Biochemist: The target is Mini-ribonuclease 3, an RNA-processing enzyme from Bacillota. Its sequence is: MNPDFINPLVLAYLGDSVLELLVREYLINNDLQKVNELYQKATHYVSSKAHEDFILYILEQNFLTEKEVGIFKRGRNTKTNKRDSKEHRYSTGFECLIGYLYLNNQQERIYEIFDEFKKRVNELENEEI

The starting nanobody is: EVQLLESGGGEVQPGGSLRLSCAASGFTFLTLRESWYRQAPGKQREWVSEIFDDGSTYYAESVKGRFTISRDNAKNTLYLQMSSLRAEDTAVYYCAKTVLLGPLEYTMHWGQGTLVTVKP

Structure prediction before any mutation:
């Protein structure tokens, strides 16, 4: 299966699940045993706003290769549905990138990106206070 | 009745140059991006380069600095200028055009391919 030939929305559909799994694994490893607390903490990672903030941050840091930026743009540029907000389009682009990397067997790269995501979310939570 | 026709392939010495063309006809839908792919014997088709509707361009690491993608909208033609060619660039080169058929509905159209052979 060559992810370059897959509809970016299908890649985003998969990437959404990959990210959700990583977030859930991370949160339960931090000694969160109450489901309501897990759901609350998860909102800082799974929201379209969190995705938009993160992807803009790493684009600015030159963290992504040219191909990865292009893959992100494939997903972001699905905006023929004019009801989509900027955050939703950028979230779709981020999820598309993750889904692409997953199908391309780049699990180590996904972990690198997720590590940056965890760091960014933690920075923002500390600044909010 | 949409059609993509590649041309410009052929044999070349290492270090040489070729210019590939991809003429498009019959397209009435909005183009989202145009791309070049290649397939070496016994290998999977791989992405080489693409150009988006905003004019931005992206390259595979293996060709960056040697290949240039461009588009002539008046001629409805996509180009790939290849220079400093190497034996590993030997492949059938395909152009692809990704178009929007409707809300959330995409399709890729492919050309027939043009063979580039870089002599060992």
């Amino acid at each position: 299966m060559n992810p370059d030939f897959i509809n970016p929305l299908v890649l985003a559909y998969l990437g959404d699940s990959v990210l959700e799994l990583l977030v859930r694994e991370y949160l339960i490893n931090n000694d969160l045993q109450k489901v309501n607390e897990l759901y609350q903490k998860a909102t800082h990672y799974v929201s379209s706003k969190a995705h938009e903030d993160f992807i803009l941050y790493i684009l600015e840091q030159n963290f992504l290769t040219e191909k990865e930026v292009g893959i992100f743009k494939r997903g972001r540029n699905t905006k023929t549905n004019k009801r989509d907000s900027k955050e939703h389009r950028y979230s779709t682009g981020f999820e598309c990138l993750i889904g692409y990397l997953y199908l391309n067997n780049q699990q180590e790269r996904i972990y690198e990106i997720f590590d940056e995501f965890k760091k960014r979310v933690n920075e923002l939570e500390n600044e909010e206070i | 009745e949409v059609q993509l026709l590649e041309s410009g392939g052929g044999e070349v010495q290492p270090g040489g140059s070729l210019r590939l063309s991809c003429a498009a006809s019959g397209f009435t839908f909005l183009t989202l991006r145009e791309s070049w792919y290649r397939q070496a014997p016994g290998k999977q088709r791989e992405w080489v380069s693409e150009i988006f509707d905003d004019g931005s361009t992206y390259y595979a690491e293996s060709v960056k600095g040697r290949f240039t993608i461009s588009r002539d909208n008046a001629k409805n033609t996509l180009y790939l200028q290849m220079s400093s060619l190497r034996a590993e660039d030997t492949a059938v080169y395909y152009c692809a055009k990704t178009v929007l058929l409707g809300p959330l509905e995409y399709t890729m159209h492919w050309g027939q391919g043009t063979l580039v052979t870089v002599k060992p």

Where do they meet?

Structural biologist: At two largely helical stretches of the target, Asp4 to Leu9 and Glu66 to Thr78. Numbering is sequential along each chain, with no antibody scheme. All structures and binding effects here are computed and would need experiments to confirm them.

Biochemist: The first design changes the nanobody's tyrosine 58 to arginine and methionine 108 to valine. What happens?

Structural biologist: Tyr58, in CDR2, lies against target Glu66, Val69, Gly70 and Lys73, while Met108, in CDR3, meets target Phe5. The modelled interaction gets much weaker, with no reliable placement of the nanobody. Either change could disrupt packing.

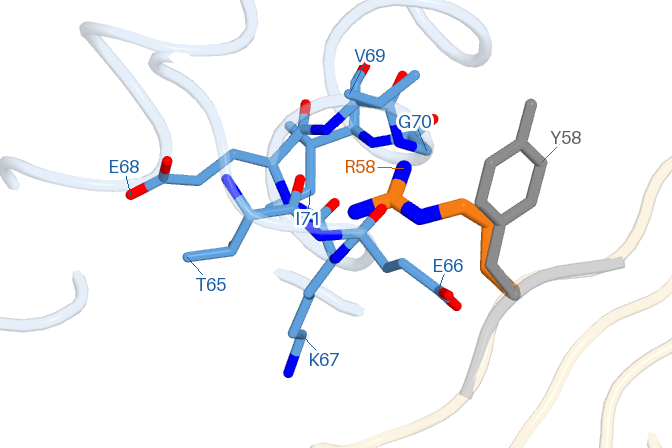
Tyrosine 58 (gray) to arginine (orange), overlaid on the starting pose, with target residues including Glu66, Val69 and Gly70 in blue. Each close-up shows one of several predicted models, with close polar atoms joined by dashes; the text goes by what most predictions agree on, which may be fewer bonds.

Biochemist: What about leucine 30 to glutamate, leucine 100 to lysine and proline 103 to glutamate?

Structural biologist: None of the original residues touches the target steadily. Predicted binding is about unchanged. Glu30 and the nanobody's Asp53 form salt bridges with target Lys79, Lys100 hydrogen-bonds to that residue's backbone, and Glu103 meets target Asn81. These contacts may only repay the cost of displacing water.

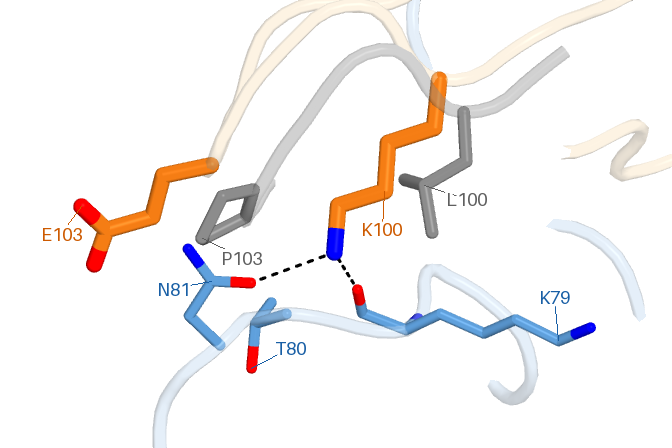
Leucine 100 to lysine and proline 103 to glutamate, with target Lys79, Thr80 and Asn81.

Biochemist: And threonine 57 to lysine with leucine 100 to histidine?

Structural biologist: Thr57 grazes target Glu66, and Leu100 has no steady partner. The modelled interaction stays about level. Lys57 still only brushes Glu66, and His100 rests against target Lys79 without evident benefit. The start remains the working design, on which changes are made and judged.

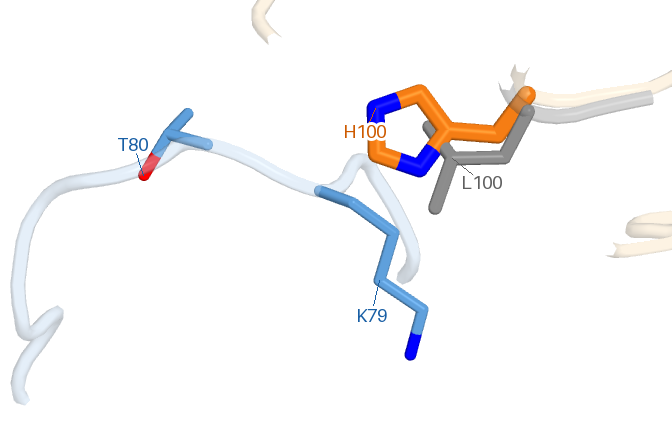
Leucine 100 to histidine, with target Lys79 and Thr80.

Biochemist: How do aspartate 54 to threonine and tyrosine 58 to isoleucine fare?

Structural biologist: Asp54 forms a salt bridge with target Lys73, which Tyr58 also touches. This is a large predicted loss, leaving no dependable pose. Removing both a negative charge and a ring plausibly leaves that lysine poorly held.

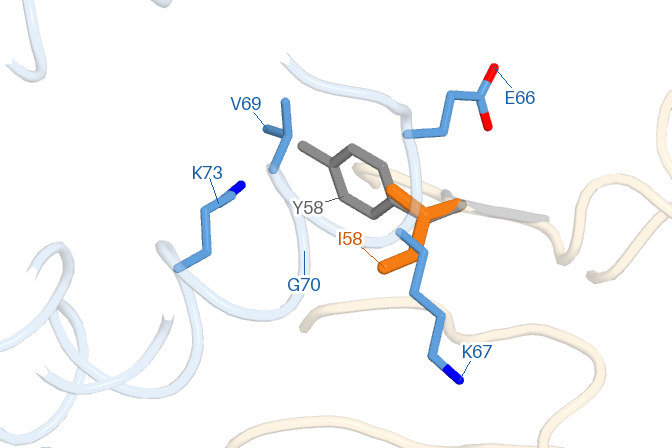
Tyrosine 58 to isoleucine, overlaid on the starting pose near target Glu66, Val69 and Lys73.

Biochemist: Suppose we change phenylalanine 52 to glutamine and proline 103 to threonine.

Structural biologist: Phe52 covers target Gly70, Lys73 and Arg74, whereas Pro103 makes no lasting contact. The pair is predicted to destabilize the complex greatly, and the pose becomes uncertain. Glycine leaves an open patch on a helix, which a flat ring probably fills better than a flexible amide.

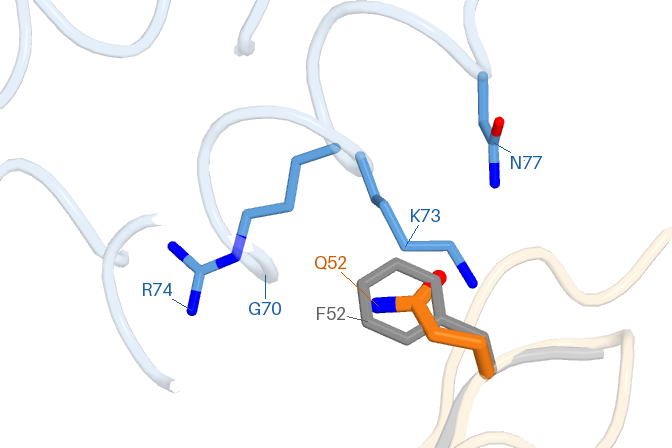
Phenylalanine 52 to glutamine, overlaid on the starting pose near target Gly70, Lys73 and Arg74.

Biochemist: And phenylalanine 52 to histidine with proline 103 to tyrosine?

Structural biologist: Again, only Phe52 has steady contacts at stake. The modelled interaction gets much weaker, and no clear arrangement emerges. Histidine may be too small and polar for that patch, though losing proline could also alter CDR3.

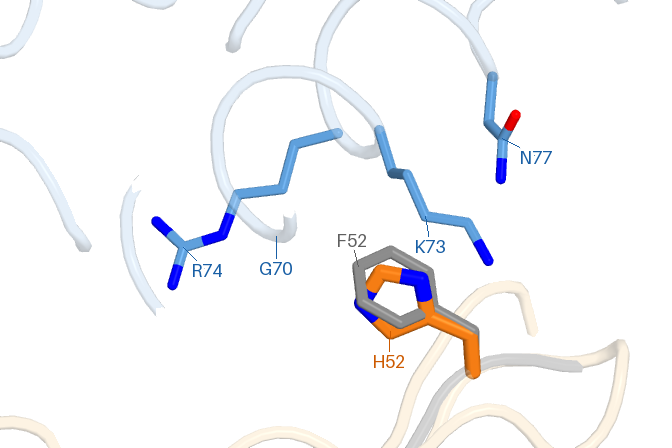
Phenylalanine 52 to histidine, overlaid on the starting pose near target Gly70, Lys73 and Arg74.

Biochemist: What about leucine 30 to glutamate, arginine 33 to alanine and leucine 100 to lysine?

Structural biologist: Neither leucine has a steady partner, while Arg33, in CDR1, presses against target Arg74, another positive charge. This is a large predicted gain, and all three changes enter the working design.

Ala33 and Lys100 make no steady contact, and Glu30 just brushes target Thr80. However, nanobody Leu32 now meets target Asn77 and Thr78, and framework Tyr37 hydrogen-bonds to target Arg74, although Tyr58 loses touch with target Gly70. Relief of charge repulsion is the likeliest reason, since the other two changes appeared earlier without benefit, albeit alongside Glu103.

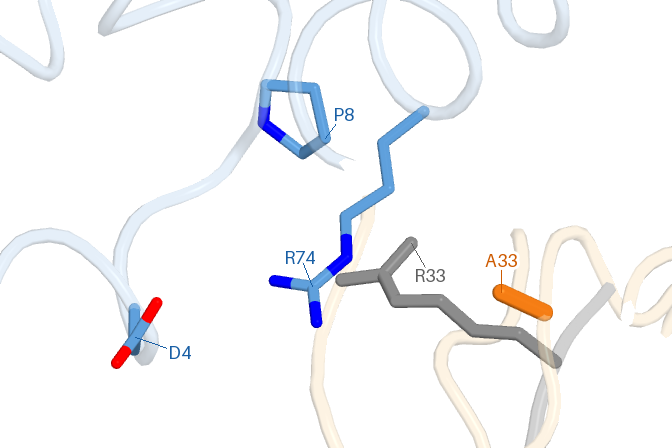
Arginine 33 to alanine, with target Asp4, Pro8 and Arg74.

Biochemist: From there, what do glutamate 30 to serine, tyrosine 58 to aspartate and leucine 104 to aspartate do?

Structural biologist: Glu30 grazes target Thr80, and Tyr58 lies along the helix, hydrogen-bonding to target Lys73. Leu104 touches target Leu9 and makes a backbone hydrogen bond to target Asn7. The predicted loss is large, with no settled pose. Aspartate could be repelled by target Glu66 at position 58 and is a poor partner for Leu9 at 104.

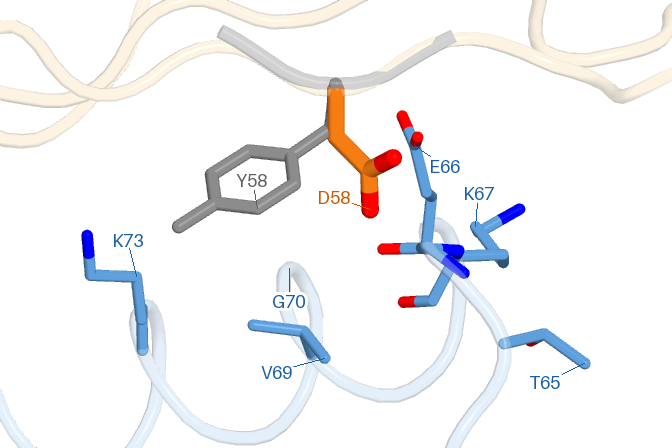
Tyrosine 58 to aspartate, overlaid on the working design's pose near target Glu66, Val69 and Lys73.

Biochemist: Consider serine 56 to methionine, tyrosine 58 to tryptophan and proline 103 to asparagine.

Structural biologist: Ser56 and Tyr58 both hydrogen-bond to target Lys73, and Pro103 skims target Leu9. These changes are predicted to destabilize the complex severely, leaving the new contacts unresolved. Both hydroxyls disappear, and the bulkier replacements may crowd the helix.

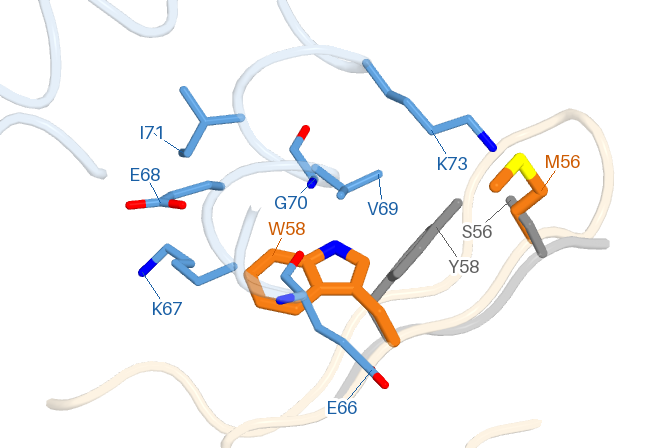
Tyrosine 58 to tryptophan and serine 56 to methionine, overlaid on the earlier pose near target Glu66, Val69 and Lys73.

Biochemist: How about tyrosine 59 to threonine and tyrosine 106 to phenylalanine?

Structural biologist: Tyr59 hydrogen-bonds through its backbone to target Glu66. Tyr106 sits against target Asn7, Leu9 and Thr78, hydrogen-bonding to the Thr78 backbone. The modelled interaction gets stronger, so both changes join the working design.

Thr59 keeps the backbone bond, and Phe106 keeps the packing without the hydrogen bond. Elsewhere, Glu30 gains a hydrogen bond to target Thr80, and Tyr37 one to target Asp4. A less polar ring may suit Leu9, but neither change can be credited alone.

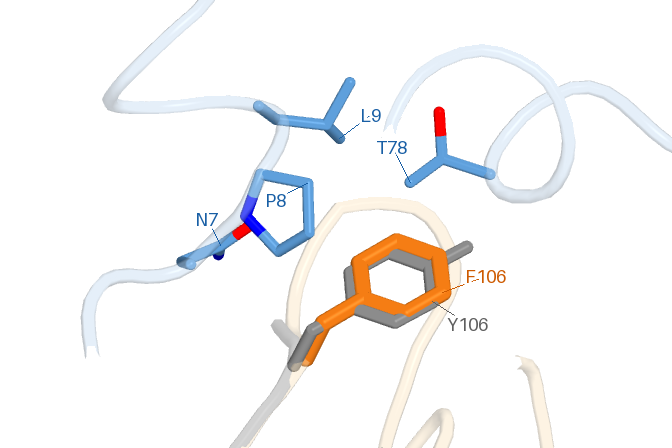
Tyrosine 106 to phenylalanine, with target Asn7, Pro8, Leu9 and Thr78.

Biochemist: What follows from phenylalanine 52 to arginine and phenylalanine 106 to tyrosine?

Structural biologist: Phe52 rests on target Gly70, Lys73 and Arg74, and Phe106 on target Asn7, Leu9 and Thr78. A large predicted loss follows, without a trustworthy pose. Earlier designs accommodate Tyr106, so suspicion falls on Arg52, which would bring positive charge to an already positive patch.

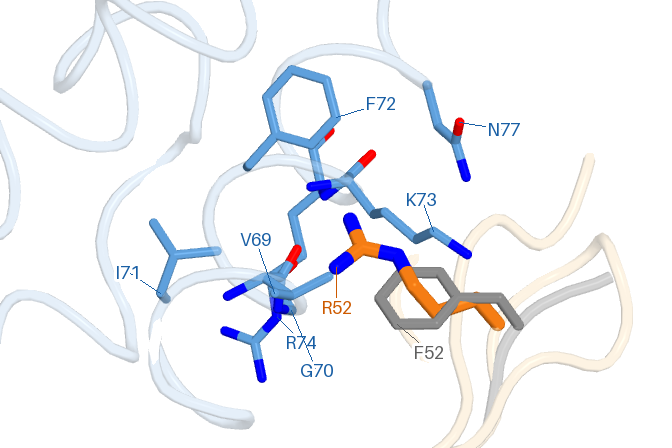
Phenylalanine 52 to arginine, overlaid on the earlier pose near target Gly70, Lys73 and Arg74.

Biochemist: And glutamate 50 to arginine, serine 56 to isoleucine and tyrosine 58 to valine?

Structural biologist: Glu50 forms a salt bridge with target Arg74, while the other two hydrogen-bond to target Lys73. The modelled interaction gets far weaker, and the nanobody has no definite position. Charge reversal probably turns attraction into repulsion, and neither branched side chain can replace those hydrogen bonds.

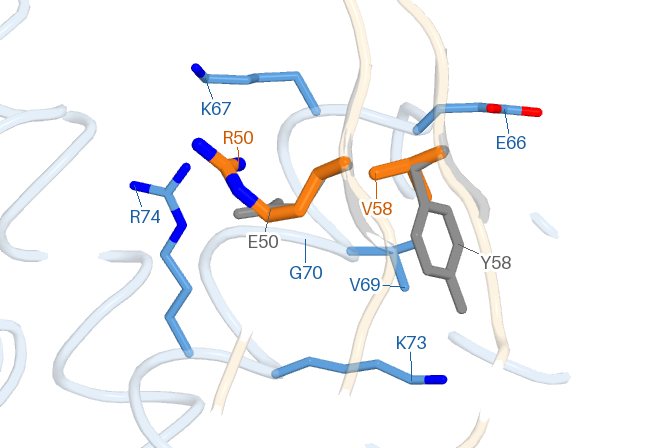
Tyrosine 58 to valine and glutamate 50 to arginine, overlaid on the earlier pose near target Glu66, Lys73 and Arg74.

Biochemist: Take tyrosine 58 to serine, leucine 104 to asparagine and methionine 108 to glutamate.

Structural biologist: The originals meet the target around Val69, Leu9 and Phe5, respectively. Replacing them is predicted to destabilize the complex greatly. No reliable contacts can be read, but polar side chains presumably cover these nonpolar surfaces poorly.

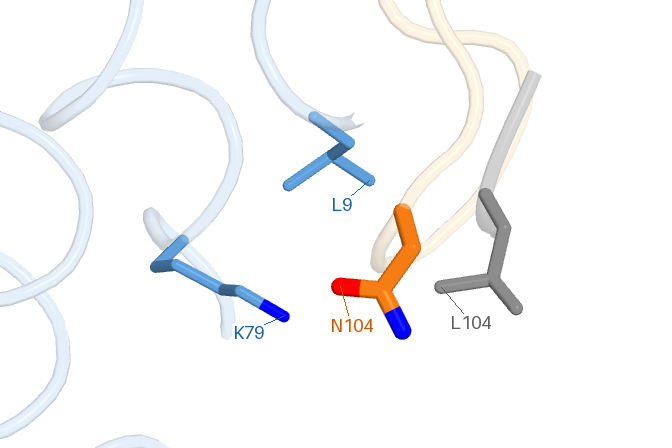
Leucine 104 to asparagine, overlaid on the earlier pose near target Leu9 and Lys79.

Biochemist: What about threonine 59 to aspartate and phenylalanine 106 to tryptophan?

Structural biologist: Thr59 has its backbone bond to target Glu66, and Phe106 touches target Asn7, Leu9 and Thr78. The predicted loss is large. Both replacements keep those contacts, but Asp59 puts negative charge beside Glu66, and Tyr37 loses its hydrogen bond to target Asp4. Repulsion, the larger ring or both could be responsible.

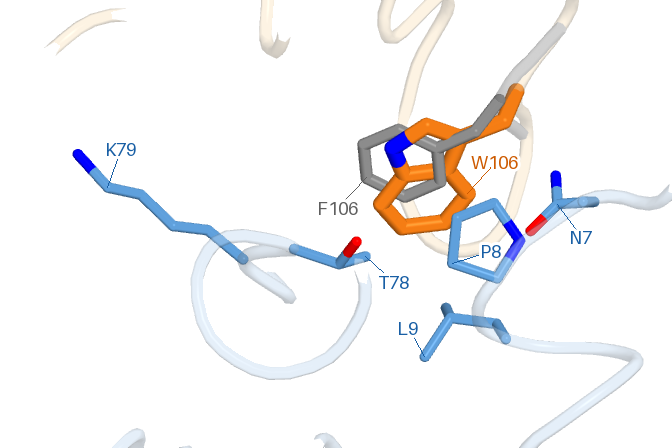
Phenylalanine 106 to tryptophan, with target Asn7, Leu9 and Thr78.

Biochemist: How do leucine 104 to isoleucine and glutamate 105 to leucine fare?

Structural biologist: Leu104 contacts target Leu9 and Asn7, while Glu105 scarcely reaches Asn7. The modelled interaction gets much weaker, with no convincing pose. The contacts don't readily explain so large an effect, though CDR3 might change shape.

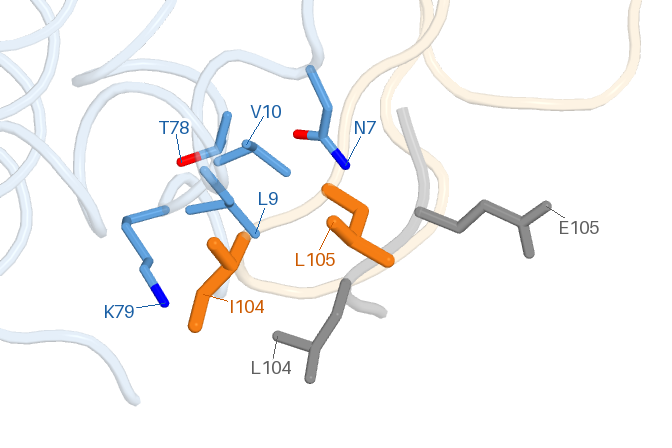
Leucine 104 to isoleucine and glutamate 105 to leucine, overlaid on the earlier pose near target Asn7 and Leu9.

Biochemist: And leucine 32 to serine with methionine 108 to glutamate?

Structural biologist: Leu32 leans on target Asn77 and Thr78, and Met108 on target Phe5. This brings a large predicted loss and an uncertain placement. Serine may be too short to pack, and burying glutamate against a phenyl ring is probably costly.

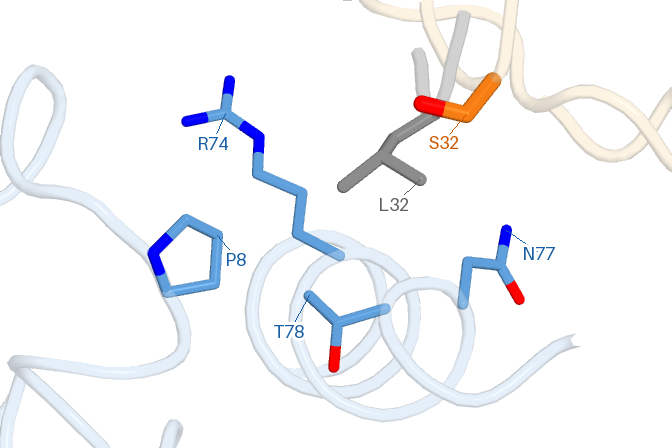
Leucine 32 to serine, overlaid on the earlier pose near target Asn77 and Thr78.

Biochemist: Suppose we change phenylalanine 52 to tyrosine, phenylalanine 106 to serine and methionine 108 to glutamate.

Structural biologist: These cover the target around Gly70, Leu9 and Phe5, respectively. The combination is predicted to destabilize the complex severely, and its geometry is unresolved. Lost nonpolar packing in CDR3 could suffice, so whether position 52 tolerates tyrosine remains open.

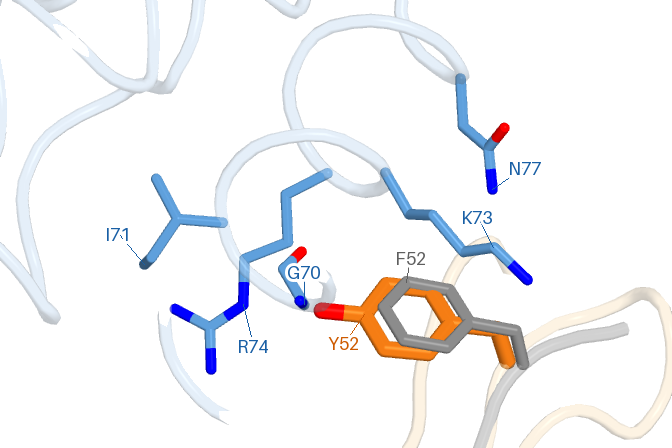
Phenylalanine 52 to tyrosine, overlaid on the earlier pose near target Gly70, Lys73 and Arg74.

Biochemist: What about tyrosine 58 to isoleucine, leucine 104 to tyrosine and phenylalanine 106 to tyrosine?

Structural biologist: Tyr58 lies against target Glu66, Val69 and Lys73, and the other two share target Leu9. The modelled interaction gets far weaker, with no dependable arrangement. Losing the ring at 58 or adding bulk at 104 seems a likelier cause than restoring Tyr106.

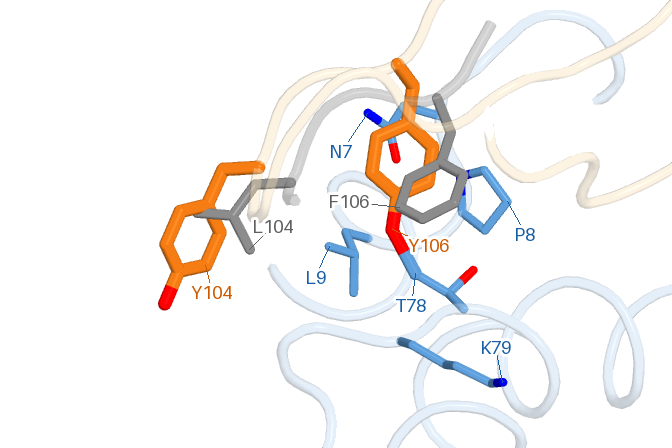
Phenylalanine 106 to tyrosine and leucine 104 to tyrosine, with target Asn7, Leu9 and Thr78.

Biochemist: Which design comes out best overall?

Structural biologist: The working design carrying Glu30, Ala33, Thr59, Lys100 and Phe106. It shows a large predicted gain over the start, with moderate confidence in its modelled interface. Its sequence is: EVQLLESGGGEVQPGGSLRLSCAASGFTFETLAESWYRQAPGKQREWVSEIFDDGSTYTAESVKGRFTISRDNAKNTLYLQMSSLRAEDTAVYYCAKTVKLGPLEFTMHWGQGTLVTVKP

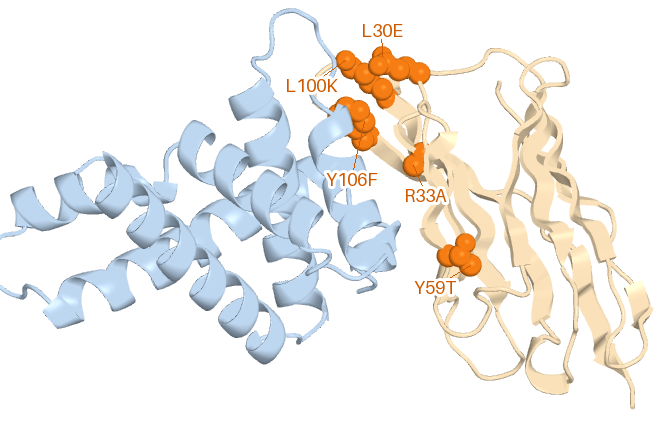
The final complex, with the target pale blue, the nanobody pale orange and side chains that differ from the start as orange spheres.

Biochemist: So what does this target want from a binder?

Structural biologist: Around target Lys73 and Arg74, the predictions favor acidic and hydroxyl partners: the nanobody's Glu50, Asp54, Ser56 and Tyr37. They favor aromatic Phe52 and Tyr58 along that helix, and Leu32 against target Asn77 and Thr78. Every design replacing either ring is a large predicted loss, though always with other changes present.

Near the target's N-terminus, they favor nonpolar packing, with Leu104 and Phe106 on target Leu9, and Met108 and Trp110 on target Phe5. Position 59 bonds through its backbone and accepts threonine, while Lys64 pairs with target Glu66.

The predictions disfavor small polar or charged replacements at the packing positions, and extra contacts around target Lys79 bring no evident gain. They favor a small, neutral residue at 33, and argue against positive charge at 33, 50 or 52 near target Arg74, or negative charge at 58 or 59 near target Glu66.